# Refining a nanobody against a Helicobacter mRNA interferase

The target is the mRNA interferase of Helicobacter sp. 13S00477-4: MGMKRFEIWYINLDPTQGKEIKKTRPCVIVSPNELNALHTRIIIPMTTKGFDLPTRLKIHFNKKESLLLCDQIRSVDKNRLISKIGELSKQECISLCEILSTMFEY

The starting nanobody, numbered sequentially like the target, is: QVQLVETGGGSVQAGDSLTLSCAASERSDNRRALGWYRQVPGKEREPVAALNLLDGSTNYADSVEGRFTISRDNAKNTMYLRMSSLKPEDTAVYYCAAVVRVTDDDFLLYWGQGTQVTVSS

The two are predicted to dock like this:
Amino acid sequence: MGMKRFEIWYINLDPTQGKEIKKTRPCVIVSPNELNALHTRIIIPMTTKGFDLPTRLKIHFNKKESLLLCDQIRSVDKNRLISKIGELSKQECISLCEILSTMFEY
Amino acid sequence: QVQLVETGGGSVQAGDSLTLSCAASERSDNRRALGWYRQVPGKEREPVAALNLLDGSTNYADSVEGRFTISRDNAKNTMYLRMSSLKPEDTAVYYCAAVVRVTDDDFLLYWGQGTQVTVSS
């Protein structure tokens, strides 16, 4: 069964408002596996568009450079998760967690 | 534009098997995932099974794992859900779904109209 931390899934993000990233797209699960009894997952959406920001991680996915938009981290119901399509590499996981730690540092 | 049509629903007894079919109106290399969802009246639609079209891998809801199998026939542009060891708890409207890439960055989720499955004790 899947839906584990650092897996990449197609996730339906609609409905959304304003400048929130929308539609269905690849997203990375970042919530700890210890919380998987919950009906929700914390996720970070992926995009091929946009500029570098300190809150964004460049990765390669499906032979394209993509950005993980940590600044659009959100909680979603697991019913929004459609299909697993990959996992982050170990190095990508480390880099992602460094960004998240920096974002939330007091 | 994709239209999805489910067939194969019906009434069966507990322990029986049933196979649902989902035909797509057009073949496209932009499809990325296929899936089945189900909905009991008064509850939200829940995932049942999914198929990754790039690598063929599958995933299942815990409640159906070992009993249900998702598959496809690329020549007929049709997806299937073989349901075995059916329980009254499997009674629901079953929807097929497809994730289709519409730009380099965006995907849409398309739904069928649903087919009723009723399992009596």
């Amino acid at each position: 069964m899947g839906m584990k931390r650092f897996e990449i899934w197609y996730i339906n993000l609609d409905p959304t408002q304003g400048k929130e990233i929308k539609k269905t797209r690849p997203c990375v699960i970042v919530s700890p596996n210890e919380l998987n009894a919950l009906h929700t997952r914390i996720i970070i959406p992926m995009t091929t568009k946009g500029f570098d920001l300190p809150t964004r991680l460049k990765i390669h996915f499906n032979k394209k450079e993509s950005l993980l938009l940590c600044d659009q981290i959100r909680s979603v119901d697991k019913n929004r998760l459609i299909s697993k399509i990959g996992e982050l590499s170990k190095q990508e996981c480390i880099s992602l967690c460094e960004i998240l730690s920096t974002m939330f540092e007091y | 534009q994709v239209q999805l049509v489910e067939t194969g629903g019906g009434s069966v007894q507990a322990g029986d098997s049933l196979t649902l079919s989902c035909a797509a109106s057009e073949r496209s290399d932009n499809r990325r995932a296929l899936g089945w969802y189900r909905q009991v009246p008064g509850k939200e639609r829940e995932p049942v099974a999914a198929l990754n079209l790039l690598d063929g891998s599958t995933n299942y809801a815990d409640s159906v794992e070992g009993r249900f199998t998702i598959s496809r026939d690329n020549a007929k542009n049709t997806m299937y859900l073989r349901m075995s060891s059916l329980k009254p708890e499997d009674t629901a409207v079953y929807y097929c779904a497809a994730v289709v890439r519409v730009t380099d960055d965006d995907f849409l989720l398309y739904w069928g109209q649903g087919t009723q499955v009723t399992v009596s004790s």

All structures and binding effects here are computed estimates that await experimental confirmation.

## CDR2 and the acidic stretch of CDR3

The first candidate is L54F/D105E. The binder's Leu54 only grazes target Asn62, whereas its Asp105 forms a salt bridge with target Arg25, hydrogen-bonds to Arg25, Thr47 and Thr48, and rests against Lys49. Carrying L54F/D105E, the binder is predicted to bind less well than the running best, here the starting design. No reliable pose emerges. Glutamate keeps the charge, so its extra length may upset the hydrogen bonds, though the new phenylalanine could also be responsible.

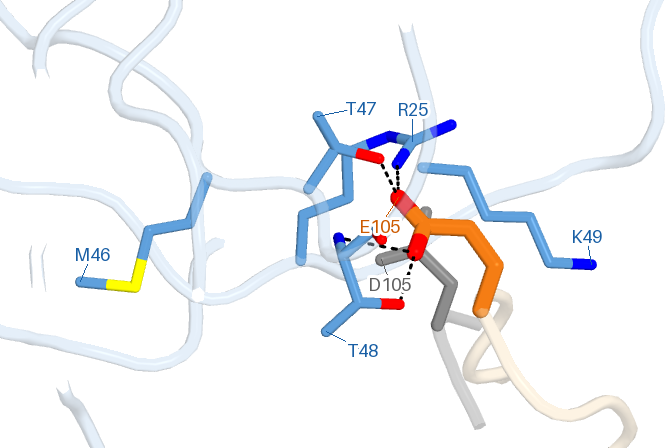
D105E beside target Arg25, Thr47, Thr48 and Lys49, with the old side chain gray, the new one orange and target residues blue. Dashes in these pictures mark polar contacts in a single prediction; only those that persist from model to model count as bonds in the text.

Next comes L51Q/N52Q. In CDR2, Leu51 brushes target Ser83, and Asn52 hydrogen-bonds to the backbone of target Lys84. The computed consequence for complex formation is no appreciable difference, and the starting design stays. Binder Gln51 remains marginal, while Gln52 trades the hydrogen bond for packing against target Ile85, perhaps an even exchange.

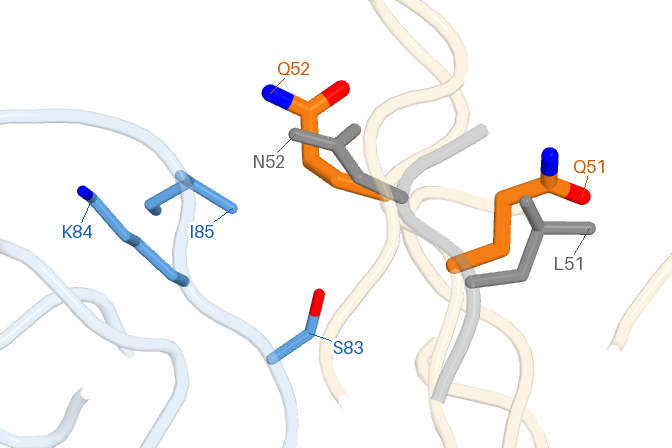
L51Q/N52Q beside target Ser83, Lys84 and Ile85.

## The surface around target Tyr10 and Arg25

V99P/F107Q alters two CDR3 residues that lie against target Tyr10 and Thr24. Val99 also touches target Ile82, while Phe107 touches target Arg25 and Pro26 and shares a backbone hydrogen bond with Thr24. Should these mutations be made, recognition of the target is expected to deteriorate sharply. The variant cannot be placed with confidence. Proline may distort the loop, and glutamine may give up useful aromatic packing.

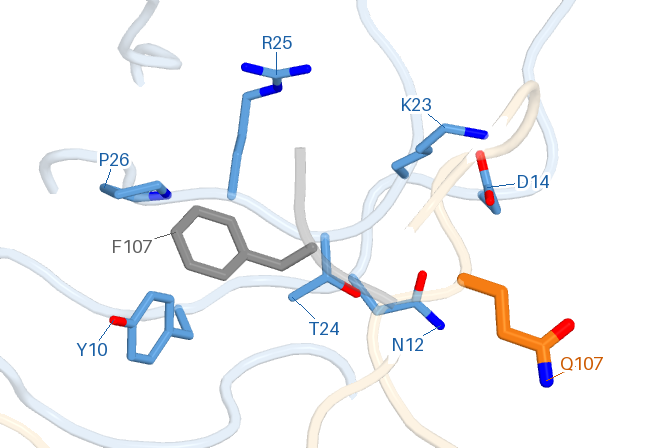
F107Q laid onto the earlier design's pose, near target Tyr10, Thr24, Arg25 and Pro26.

A33T/D105R changes binder Ala33, which touches target Tyr10, and binder Asp105, the partner of target Arg25, Thr47 and Thr48. Modelled engagement of the target wanes greatly, leaving no dependable pose. An arginine beside target Arg25 and Lys49 probably brings repulsion, although its effect cannot be separated from the threonine's.

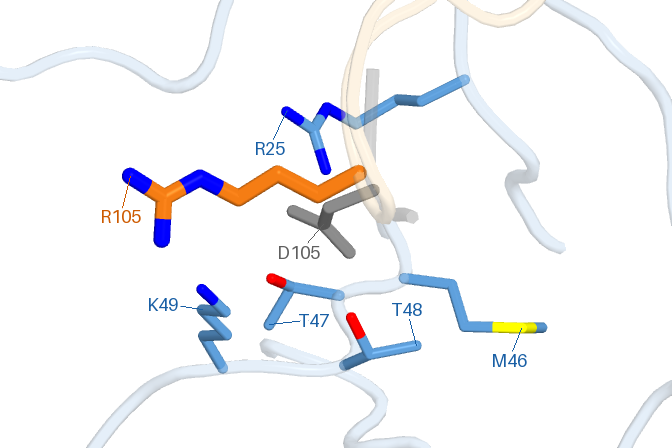
D105R beside target Arg25, Thr47, Thr48 and Lys49.

In N52F/V99K, the binder replaces Asn52, bonded to the backbone of target Lys84, and Val99, nestled among target Tyr10, Thr24 and Ile82. Predicted affinity sinks far below the running best, and the binding geometry is uncertain. Plausibly, lysine puts a charge in a largely nonpolar spot, while phenylalanine cannot supply asparagine's hydrogen bond.

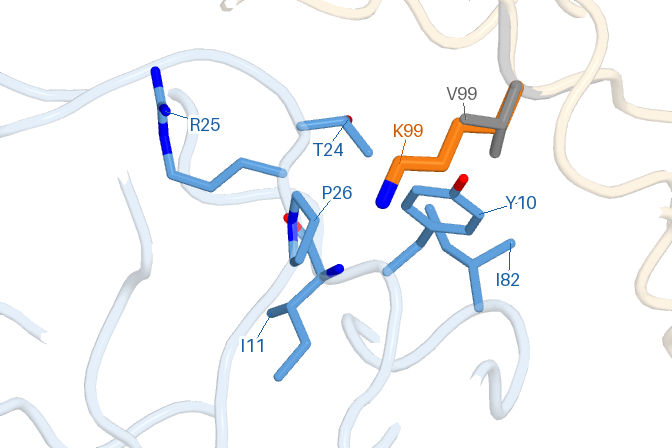
V99K laid onto the earlier design's pose, near target Tyr10, Thr24 and Ile82.

V99R/D105S replaces the same binder valine, along with the aspartate that links to target Arg25, Thr47 and Thr48. Carrying both, the binder is severely impaired in predicted binding and has no trustworthy pose. The pair adds a bulky cation at a packing site and removes an anion from a basic one, and either could be costly.

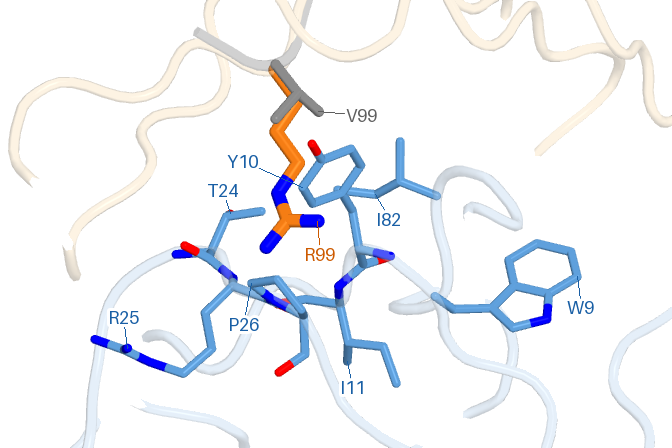
V99R laid onto the earlier design's pose, near target Tyr10, Thr24 and Ile82.

R32L/D106E involves binder Arg32, which leans on target Tyr10, and binder Asp106, which touches target Lys23 and pairs with Arg25. The computed consequence for complex formation is a large loss. Without a credible pose the cause stays open: leucine may fit the tyrosine poorly, or glutamate may misplace the charge.

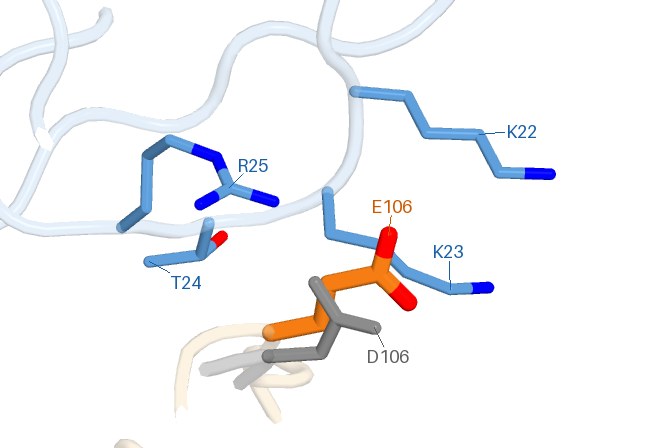
D106E beside target Lys22, Lys23, Thr24 and Arg25.

A33V/F107H, still made from the starting design, changes two binder residues that contact target Tyr10, with Phe107 also covering target Thr24 to Pro26. Should this pair be introduced, recognition is predicted to improve, and the candidate becomes the running best.

Binder Val33 reaches target Ser83 as well as Tyr10. Binder His107 keeps the backbone pairing and the packing against target Tyr10 and Thr24, and adds hydrogen bonds to Tyr10 and the Thr24 backbone. In the framework, Tyr37 gains contact with target Ile82, and Glu44 replaces Arg45 and Pro47 against target Asn79. Fuller packing and a polar ring may both help.

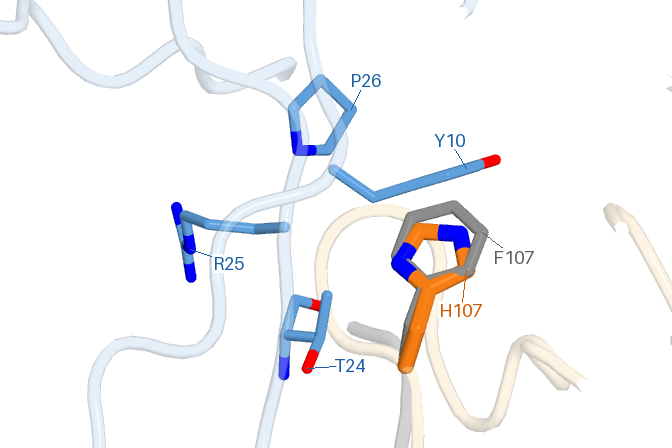
F107H beside target Tyr10, Thr24, Arg25 and Pro26.

## CDR3 and the target's lysines

T103D changes a binder threonine that has no lasting contact with the target. Modelled engagement wanes, so the mutation is set aside. Binder Asp103 does form a salt bridge with target Lys49, but the pose shifts: the binder's Tyr37 and Glu44 lose their new contacts, while its Pro47 and Val99 gain packing. The rearrangement may cost more than the bridge returns.

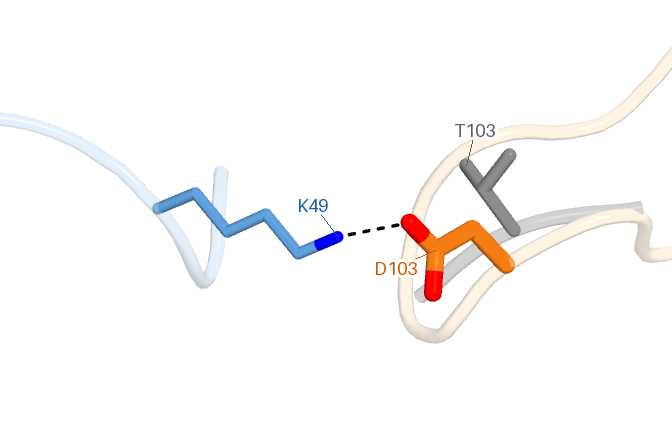
T103D beside target Lys49.

The next candidate is V99L/L108D. In the running best, binder Val99 touches only target Tyr10, and binder Leu108 lies against target Ile21. Predicted affinity rises, and both mutations are carried forward.

Binder Leu99 spans target Tyr10, Thr24 and Ile82, and binder Asp108 forms a salt bridge with target Lys23. The binder's Tyr37 and Glu44 contacts disappear, but its Val33, Pro47 and Asp104 gain packing against target Ile82, Asn79 and Lys64, respectively. Leucine probably fills the nonpolar patch better and aspartate suits its basic neighbor, though neither is tested alone.

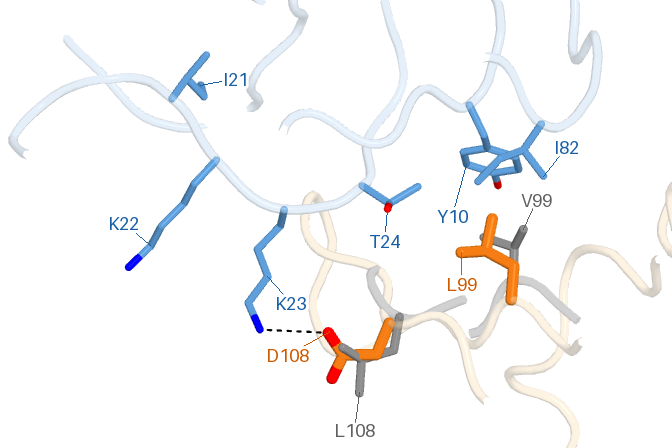
V99L/L108D beside target Tyr10, Ile21, Lys23, Thr24 and Ile82.

## The target's Thr24 strand and Thr48 loop

H107S replaces the binder histidine that sits against target Tyr10 and Thr24 and hydrogen-bonds to the Thr24 backbone. Carrying serine, the binder is predicted to bind far more weakly than the running best. At this position only the bond between the two backbones survives. This single mutation suggests that the ring's packing and hydrogen bonding matter greatly.

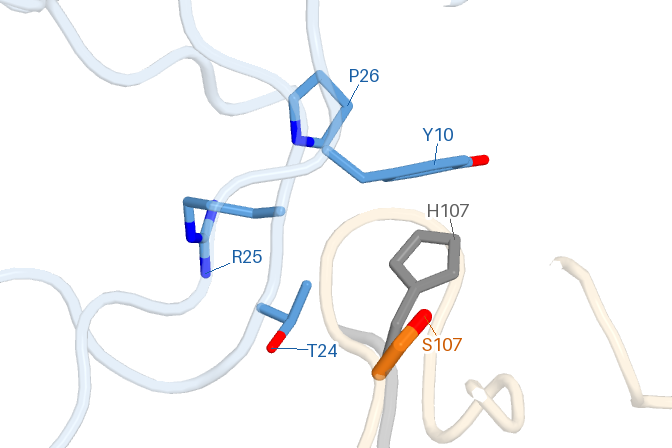
H107S beside target Tyr10, Thr24, Arg25 and Pro26.

R32F/D105N alters binder Arg32, next to target Tyr10, and binder Asp105, which still engages target Arg25, Thr47 and Thr48. The computed result for complex formation is a heavy loss, with no reliable pose. Asparagine has nearly aspartate's shape, which hints that the charge matters, but the phenylalanine may share the blame.

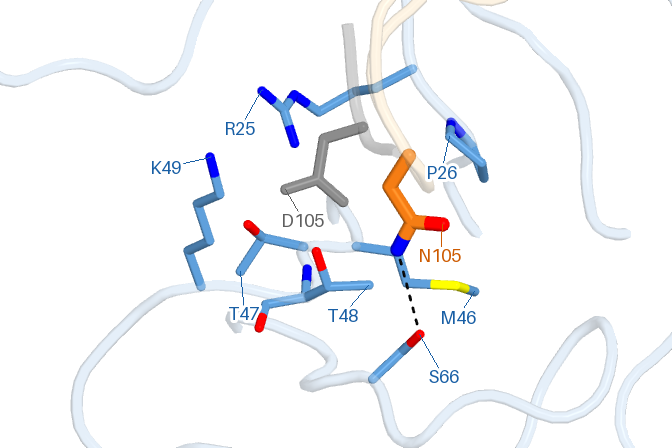
D105N beside target Arg25, Thr47, Thr48 and Lys49.

A50Q/D104E changes binder Ala50, which scarcely reaches target Ile82, and binder Asp104, which lies against target Lys64 in a salt bridge. Should both be made, recognition is expected to deteriorate.

Binder Gln50 hydrogen-bonds to the backbone of target Ile82, and binder Glu104 keeps the bridge while touching target Thr48. Framework Glu44 also bonds to target Asn79. However, the binder's Val33 loses target Ile82 and its Pro47 loses target Asn79. The longer side chains may disturb existing packing, but the contacts do not clearly explain the result.

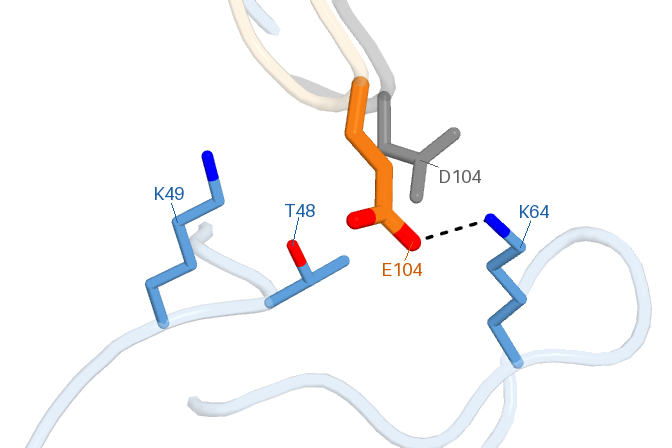
D104E beside target Thr48, Lys49 and Lys64.

H107K returns to the binder histidine held against target Tyr10 and Thr24. Modelled engagement falls steeply, and the complex cannot be confidently placed. Lysine can donate hydrogen bonds, but it probably cannot substitute for a flat ring, and its charge may be unwelcome near target Arg25.

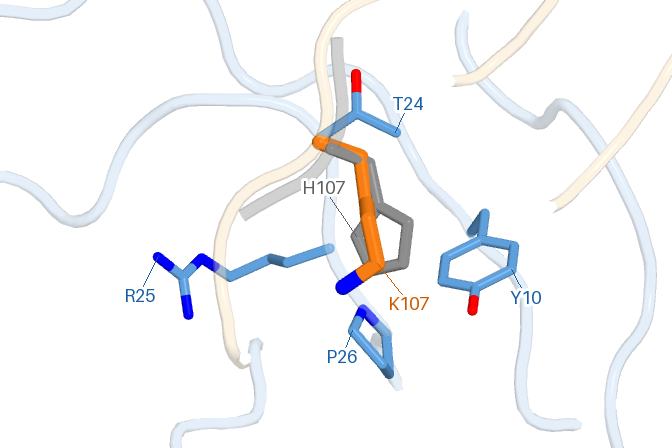
H107K beside target Tyr10, Thr24, Arg25 and Pro26.

## Along CDR3 and CDR1

T103D is now made in the design carrying V99L/L108D, where binder Thr103 again has no steady partner. Predicted affinity climbs above the running best, and the mutation is kept. The binder's Asp103 and Asp105 both form salt bridges with target Lys49, this time without a shift in pose. Its Leu99 and Asp108 may steady the loop enough for the added charge to pay off, so a rejected mutation can deserve another try once its surroundings change.

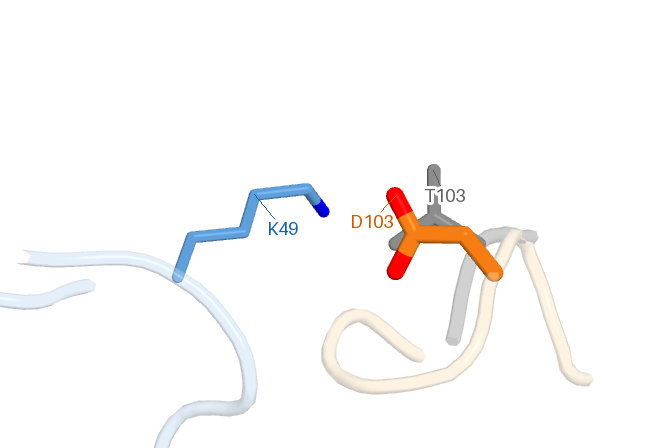
T103D beside target Lys49.

R32W/H107L replaces two binder neighbors of target Tyr10, with His107 also bonded to the backbone of target Thr24. Carrying this pair, the binder is greatly impaired in predicted binding and lacks a convincing pose. Leucine offers neither a ring nor a side-chain hydrogen bond, and tryptophan may crowd the tyrosine. Either could explain the loss.

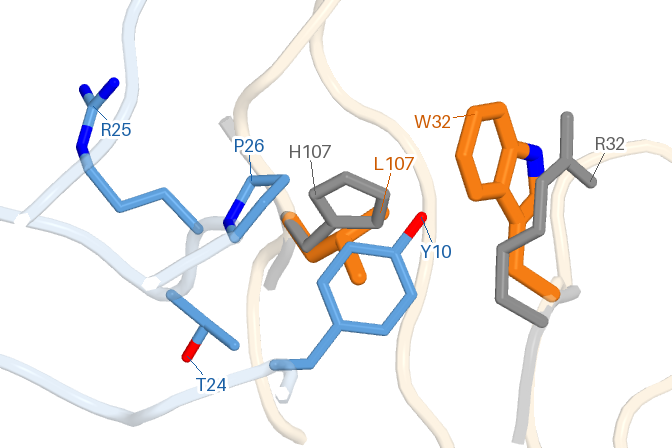
R32W/H107L beside target Tyr10, Thr24, Arg25 and Pro26.

S28D/V100I changes binder Ser28 and Val100, neither of which contacts the target consistently. The computed effect on complex formation is essentially nil, and the running best stands. The new residues make no steady contacts either, which probably explains the tolerance.

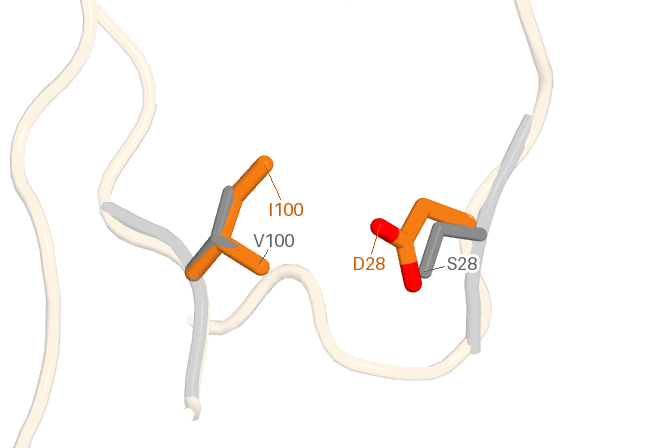
S28D/V100I, with no target residue close enough to be drawn.

## What this target wants from a binder

The best design overall carries A33V/V99L/T103D/F107H/L108D and is predicted to bind far better than the start, with a confidently modelled interface.

Its sequence is: QVQLVETGGGSVQAGDSLTLSCAASERSDNRRVLGWYRQVPGKEREPVAALNLLDGSTNYADSVEGRFTISRDNAKNTMYLRMSSLKPEDTAVYYCAALVRVDDDDHDLYWGQGTQVTVSS

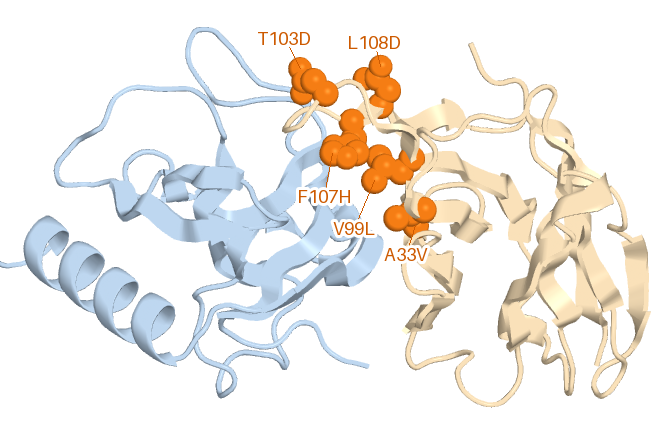
The final complex, with the target pale blue, the binder pale orange and side chains that differ from the start as orange spheres.

The predictions favor a snug, largely nonpolar fit around target Tyr10, Thr24 and Ile82. On the binder, that means valine at 33, leucine at 99 and a ring at 107, preferably histidine, which both packs and hydrogen-bonds. Each arrived with a second mutation, so their separate gains are uncertain.

They also favor an acidic CDR3 facing the target's basic residues. Binder Asp103 and Asp105 meet target Lys49, with Asp105 also bonding to target Thr47 and Thr48. Binder Asp104, Asp106 and Asp108 pair with target Lys64, Arg25 and Lys23, respectively. The benefit of Asp103 appears only after V99L/L108D.

The predictions argue most directly against serine or lysine at binder position 107. On the evidence of paired mutations, they also discourage proline or a positive charge at 99, replacing Arg32 or Asp105, and lengthening the aspartates at 104 to 106 into glutamates.